The starting design is a 77-residue minibinder that lies along an exposed strand of its target, a glycosyl hydrolase family protein from Corallococcus.

Target sequence: MNKYLHTENGVHMVAALTPKIPGANASGGLPAGRYAVRFRADAVPGYKVAWLLWPDSEVWPRDGEIDFPEGDLNGTISGFMHRQNGTSGGDQDAASSSARFTSWHTAIIEWSPGRCRFILDGTVILDKTSRVPNTSMHWVIQTETDLSGTPPSNSAAGNVQIDWVAVWVPK

Starting design: GKYKLILPIFNTTNPDGSVDTVTVTISDIDDDEEGELTVTTTDADGNSTTTTQDITKDDFDPEDDDPEDLMKKFDLR

Here is the predicted structure of the unmutated complex.
């Protein structure tokens, strides 16, 4: 799968996708799961990815959020767990890496109520057991303009590539 | 096992350069029971074919094995 980031008629073109998961609830959510993506992206300044679990309740920050992989495409891969009973966007646990988006990586979210792990290329970079989101969540694969407040150049362009996506659905 | 494996996004390239979308589902595999591997291939025209076969944890363990090993073992690429 290939997502082309570019500017068209002065609009910065981005994408969002929620994979269809057999056995998910009516919102597309699960109460727990393991979510893996194999990916790379061009280092496109002014753009980022955020591949995340979003609460089916739509109540943020209270019901948290789980973001991995996330980061500016011209930077390194990070992850964030926004905590259950969250009070702000900064009420989160964060993990960083030295890995750039320009190489192929496998990122895994392992999540259940009571535990959340981020695994990058077989290395655990986050392992939390406190204030883990504990309501049903659905998976969103999105690209966006970054959070710098400076728009991307209209000439900035490149691709986000997904080789495969895998989901382990609880029985 | 605790989980059912699903690959909702997976593409394969044919010898002629066309791209098929492949969806893989593995049903529950308990330690001593057979599970079912279901593969649905959708071509660029939207035509789909589905195959099923029996699978055990000796073939692939959804809880411990890497999805790339599944793709290699069953020639899904």
């Amino acid at each position: 799968m290939n997502k082309y980031l570019h500017t068209e008629n002065g609009v910065h073109m981005v994408a969002a996708l929620t994979p269809k998961i057999p056995g998910a609830n009516a919102s597309g959510g699960l109460p727990a799961g393991r979510y893996a993506v194999r990916f790379r992206a061009d280092a496109v300044p002014g753009y980022k990815v955020a591949w995340l679990l979003w609460p089916d309740s739509e109540v943020w920050p209270r019901d948290g959020e789980i973001d991995f992989p996330e980061g500016d495409l011209n930077g390194t891969i990070s992850g964030f767990m926004h905590r259950q009973n969250g009070t702000s966007g900064g009420d989160q646990d964060a993990a960083s890496s030295s890995a750039r988006f320009t190489s192929w990586h496998t990122a895994i979210i392992e999540w259940s109520p009571g535990r959340c792990r981020f695994i990058l290329d077989g290395t655990v970079i986050l392992d939390k057991t406190s204030r883990v989101p504990n309501t049903s969540m659905h998976w969103v694969i999105q690209t966006e303009t970054d959070l710098s407040g400076t728009p991307p150049s209209n000439s900035a362009a490149g691709n986000v590539q997904i080789d495969w996506v895998a989901v382990w659905v609880p029985k | 096992g605790k989980y059912k494996l699903i690959l909702p996004i997976f593409n394969t390239t044919n010898p002629d350069g066309s791209v098929d979308t492949v969806t893989v589902t593995i049903s529950d595999i308990d330690d001593d029971e057979e599970g079912e591997l279901t593969v649905t291939t959708t071509d660029a025209d939207g035509n789909s074919t589905t195959t099923t076969q029996d699978i055990t944890k000796d073939d692939f363990d959804p809880e411990d094995d890497d999805p790339e090993d599944l793709m290699k073992k069953f020639d899904l690429r």

All structures and binding outcomes here are computed, and none is measured. The binder's first strand pairs with the target through backbone hydrogen bonds, from binder K2, K4, I6 and I9 to target K171, V169, V167 and V165 respectively. Binder Y3 and L5 rest against the target's W168, while P67 and M71 in the binder's helix cover the target's W164. Binder E68 and R77 form salt bridges with target R38 and D163.

Each step makes substitutions in the parent sequence, the best design so far, and is judged against it.

With K2R and I6S, which way does predicted binding move? Downward. In the parent, K2 sits just before the binder's first strand and I6, within it, touches the target's P22 and V169. The variant has no reliable placement. Serine may be too small and polar for that patch, though K2R could contribute.

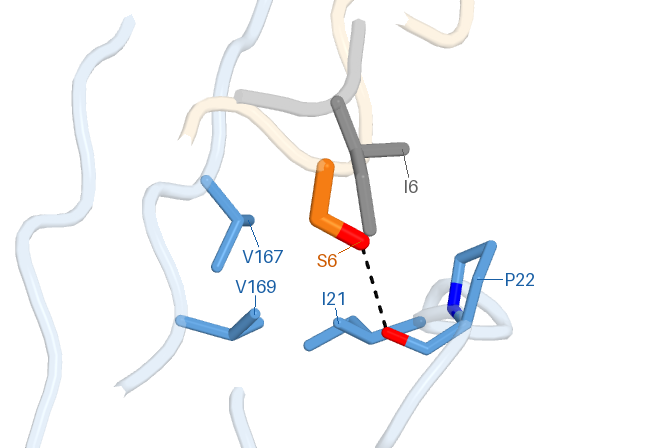
I6S near target I21, P22, V167 and V169, with the old side chain gray, the new one orange and target residues blue. Each close-up shows one of several predicted models, with close polar atoms joined by dashes; some don't hold up in repeat predictions, and the text doesn't count them.

Is F10R better, worse or a tie? Worse, by prediction. F10, further along the same strand, only grazes the target's D163 and W164, yet with arginine the complex becomes uncertain. Such light contact does not explain the loss.

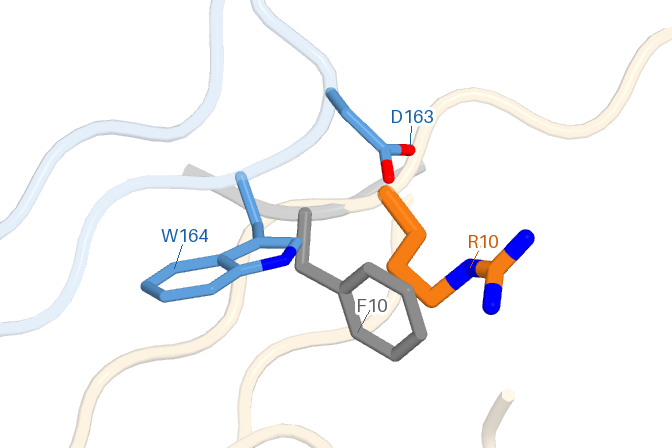
F10R laid onto the parent's pose, beside target D163 and W164.

Is predicted binding better after K2N and K4M, or not? It is about the same, so the parent stays. Both positions keep their hydrogen bonds to the target's K171 and V169. These use the backbone, which probably leaves some freedom in the side chains.

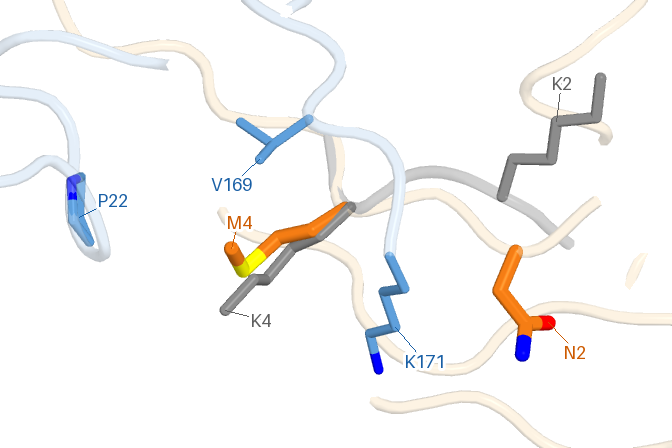
K2N and K4M with target P22, V169 and K171.

In which direction do Y3F and P67Q take modelled binding? Sharply downward. Binder Y3 lies against the target's W168, V169 and P170, and P67 against W164, A166 and W168. No dependable pose remains. Replacing a compact proline with polar glutamine may spoil the fit against the tryptophans, but the lost tyrosine hydroxyl cannot be ruled out.

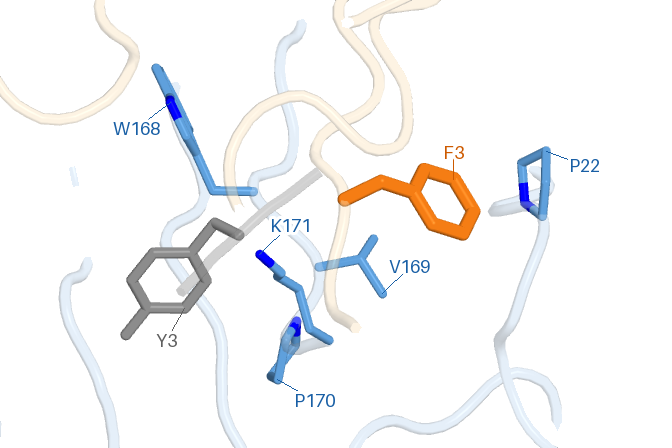
Y3F laid onto the parent's pose, among target P22, W168, V169, P170 and K171.

How does F10K rate: better, worse or tied? It is predicted to be worse. As with arginine, the binder finds no convincing position. Together these results suggest that binder position 10 favors an aromatic ring over a long, positively charged side chain, even next to the target's acidic D163.

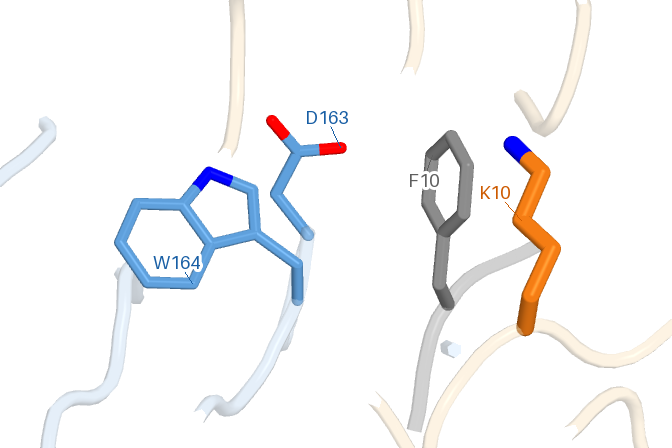
F10K beside target D163 and W164.

Do I9M, N11G and P67M improve predicted binding? No, it is far worse. Binder I9 nestles among the target's M1, L17, P19 and V165, N11 skims M1 and D163, and P67 meets the tryptophans. The new complex is unresolved. Methionine and glycine are more flexible than the residues they replace and may loosen the interface, though their effects cannot be separated.

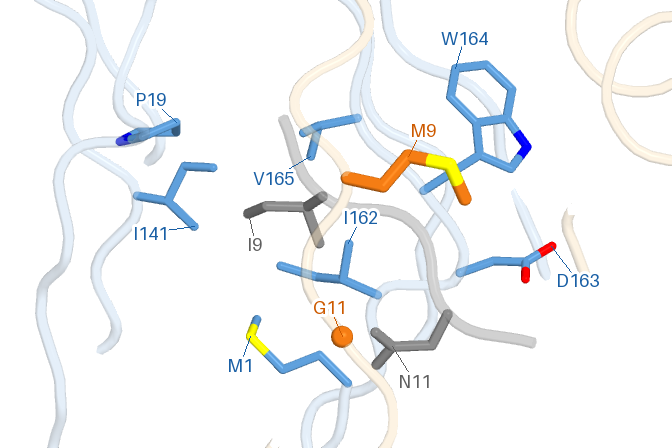
I9M and N11G near target M1, P19, D163, W164 and V165.

Where does computed binding go with E63Q and M71V? Steeply down. Binder E63, in a loop, makes a backbone hydrogen bond to the target's R34, and M71 reaches from the helix to W164. The variant cannot be placed with confidence. Losing a negative charge near arginine could matter, as could valine's shorter reach and poorer fit in helices.

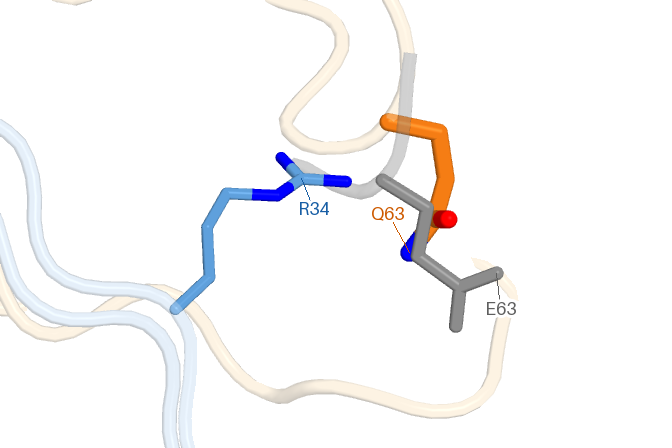
E63Q beside target R34.

Are Y3H, L5F and S27D together a gain, a loss or a tie? A predicted gain, and all three enter the parent sequence. Binder H3 keeps contact with the target's W168, while F5 leaves that ring for P22 and V169 and hydrogen-bonds to V169's backbone. Binder I6 moves onto W168, and L7 takes over its bond to V167, so the strand appears to slip by one residue. D27, in the binder's second strand, makes no lasting target contact. No single substitution can take the credit.

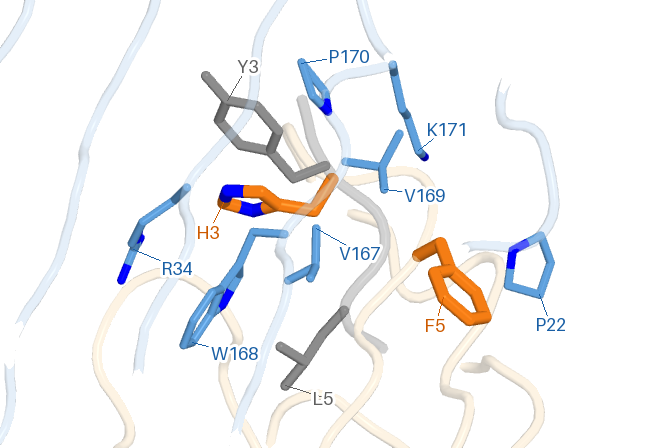
Y3H and L5F near target P22, V167, W168, V169 and P170.

Is the binder expected to do better after P8E? Yes, and this becomes the parent sequence. Binder P8 only brushes the target's V165 and A166, whereas E8 forms a backbone hydrogen bond with V165. Proline lacks the amide hydrogen used in strand pairing, so the gain plausibly owes more to the backbone than to the charge. The strand also resettles, with binder F5 on the target's A166 and W168, and H3 reaching P170.

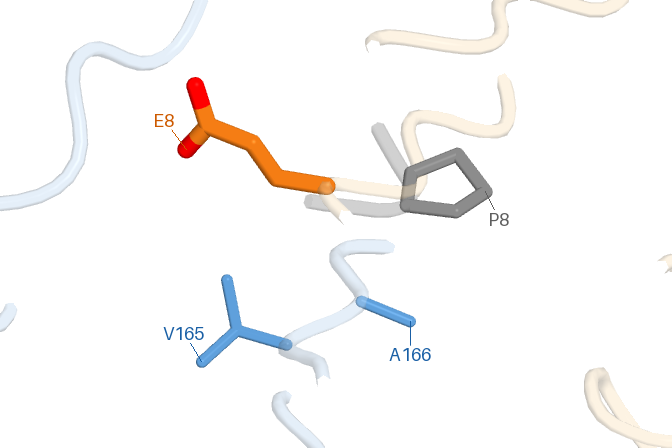
P8E beside target V165 and A166.

Which way do K4H, I9N and E68N shift predicted binding? Far downward. Binder H4 keeps the backbone bond to the target's V169, and position 9 barely meets the target before or after. In the helix, N68 retains contact with the target's W164 but loses the salt bridge to R38, along with an unfavorable approach to D163. Binder H3 also leaves P170. The lost salt bridge is a plausible cause, though it is not tested alone.

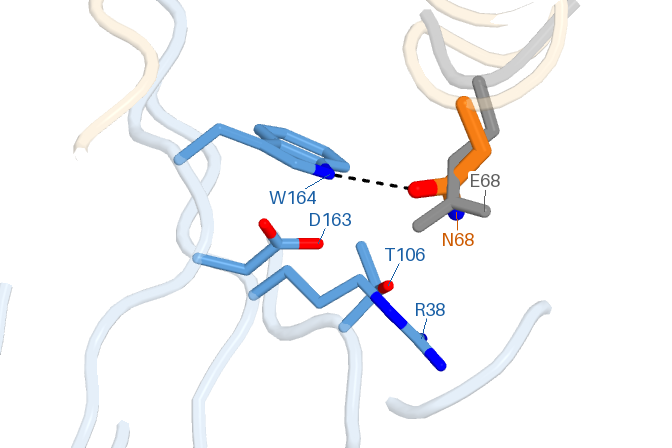
E68N among target R38, T106, D163 and W164.

Better, worse or level with K2L, L7R and D66E? Much worse in the prediction. The pose shifts. Binder L2 trades a backbone bond with the target's K171 for contact with V169 and P170, R7 leaves W164 and bonds to V167's backbone, and loop residue 66 loses its faint touch on W164. Binder H3 moves from the W168 patch to K171. Putting a charge where leucine covered a tryptophan may help unseat the strand.

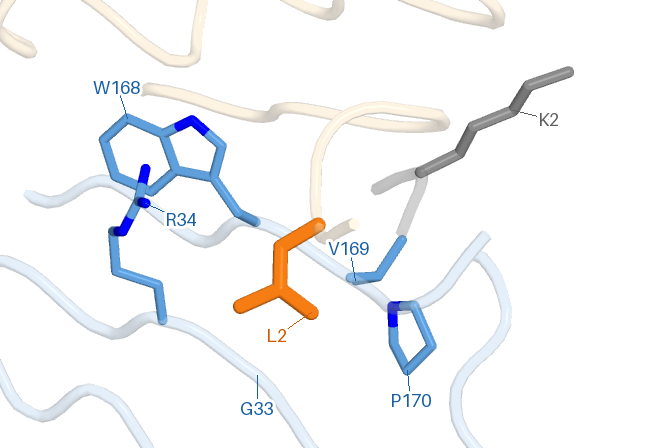
K2L with the old binder laid onto the new pose, near target R34, W168, V169 and P170.

Does H3W make modelled binding better? No, it is essentially unchanged, and H3 stays. Tryptophan touches the same target residues, W168, V169 and P170, and binder P62 gains a backbone hydrogen bond to R34. The larger ring fits without a clear benefit.

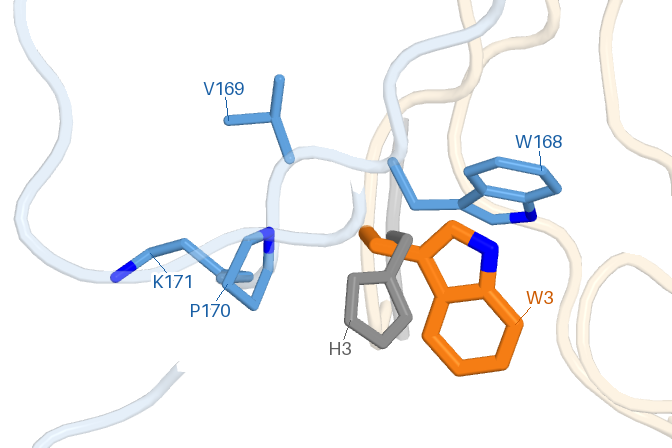
H3W against target W168, V169, P170 and K171.

What direction does predicted binding take with F5D and I6V? Strongly downward. Binder F5 covers the target's A166 and W168, while I6 touches P22 and pairs with V167. The variant has no trustworthy pose. Aspartate on a hydrophobic surface is the likelier cause, though shortening I6 may add to it.

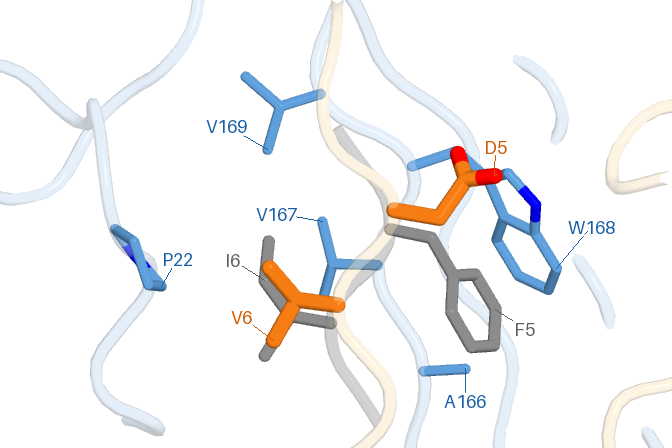
F5D and I6V near target P22, A166, V167, W168 and V169.

Do H3Y and K4M win, lose or tie? They win in the prediction and join the parent sequence. Binder Y3 touches the target's W168, V169 and P170 as histidine does, and M4 keeps the backbone bond to V169. The contacts leave the gain unexplained. K4M is part of an earlier tie, but that different background cannot prove tyrosine responsible.

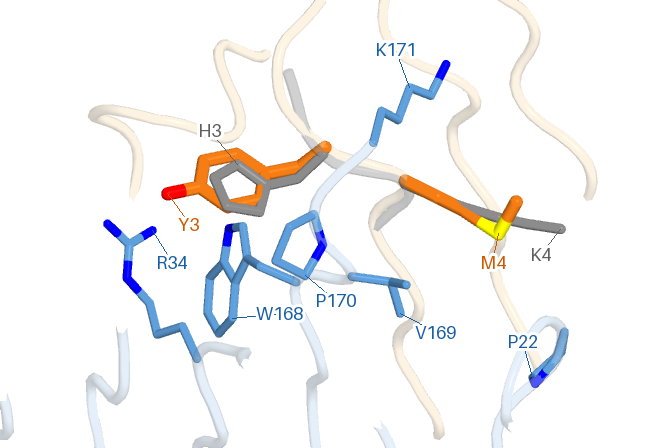
H3Y and K4M near target P22, W168, V169, P170 and K171.

Is computed binding better after K2N and F10P, or not? It is worse. Binder N2 keeps its bond to the target's K171. In this parent, F10 is seated among the target's M1, I162, W164 and V165 and hydrogen-bonds to D163's backbone, whereas P10 retains only the M1 contact. Since K2N is tolerated earlier alongside K4M, proline is the likelier cause, lacking both the aromatic ring and the amide hydrogen.

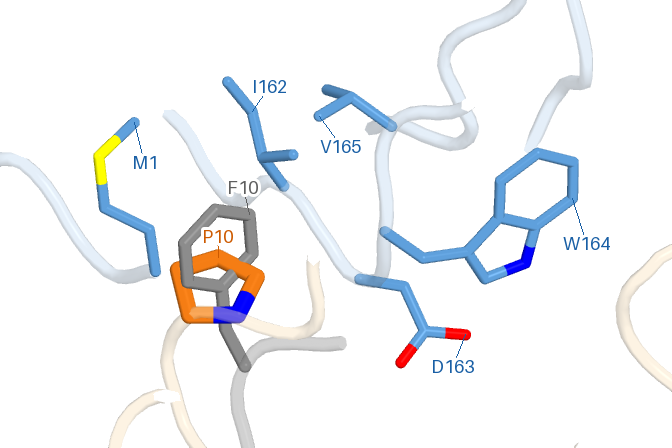
F10P among target M1, I162, D163, W164 and V165.

Does I6W move predicted binding up or down? Neither appreciably, so I6 stays. Binder W6 keeps isoleucine's contacts with the target's I21 and P22 and the backbone bond to V167, and spreads onto P19, V165 and V167. The pocket appears to have room, but the extra contact brings no clear advantage.

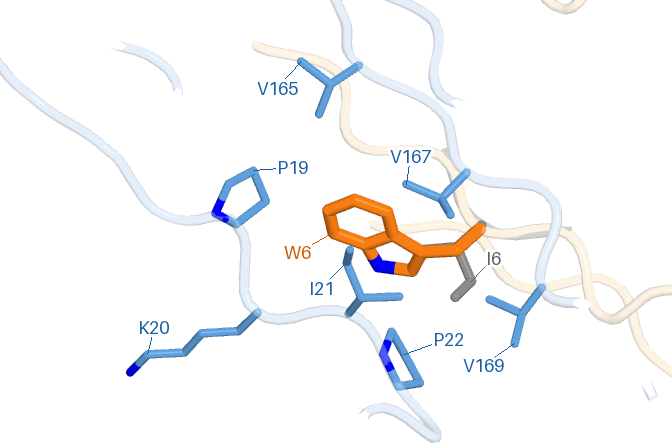
I6W among target P19, I21, P22, V165 and V167.

The best design carries K4M, L5F, P8E and S27D, with tyrosine restored at position 3. It is predicted to bind far better than the start, through a confidently modelled interface in which binder D27 now forms a salt bridge with the target's K171.

Final design: GKYMFILEIFNTTNPDGSVDTVTVTIDDIDDDEEGELTVTTTDADGNSTTTTQDITKDDFDPEDDDPEDLMKKFDLR

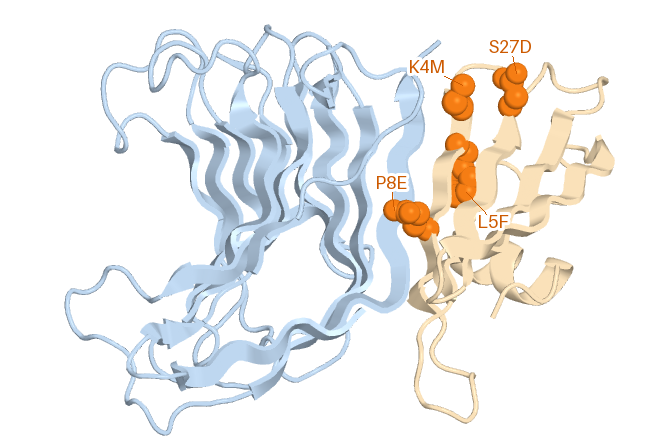
The final complex, with the target pale blue, the binder pale orange and side chains that differ from the start as orange spheres.

The predictions favor a binder that extends the target's sheet, pairing binder positions 2, 4, 6, 8 and 10 with target K171, V169, V167, V165 and D163. That argues against proline at 8 or 10, while 2 and 4 allow some variety. They also favor hydrophobic cover: an aromatic ring at binder position 3 against the target's W168 and P170, phenylalanine at 5 over A166 and W168, isoleucine or tryptophan at 6 by I21 and P22, leucine at 7 on W164, and phenylalanine at 10 by M1 and I162.

On the evidence of combined substitutions, P67 and M71 are best kept against the target's tryptophans, and E68 opposite its R38. Positive charge at binder position 10 is disfavored, and polar or charged side chains at 5, 6 and 7 appear only in variants predicted to bind worse. Simply enlarging a ring or side chain that already fits, as at 3 or 6, offers no clear predicted gain.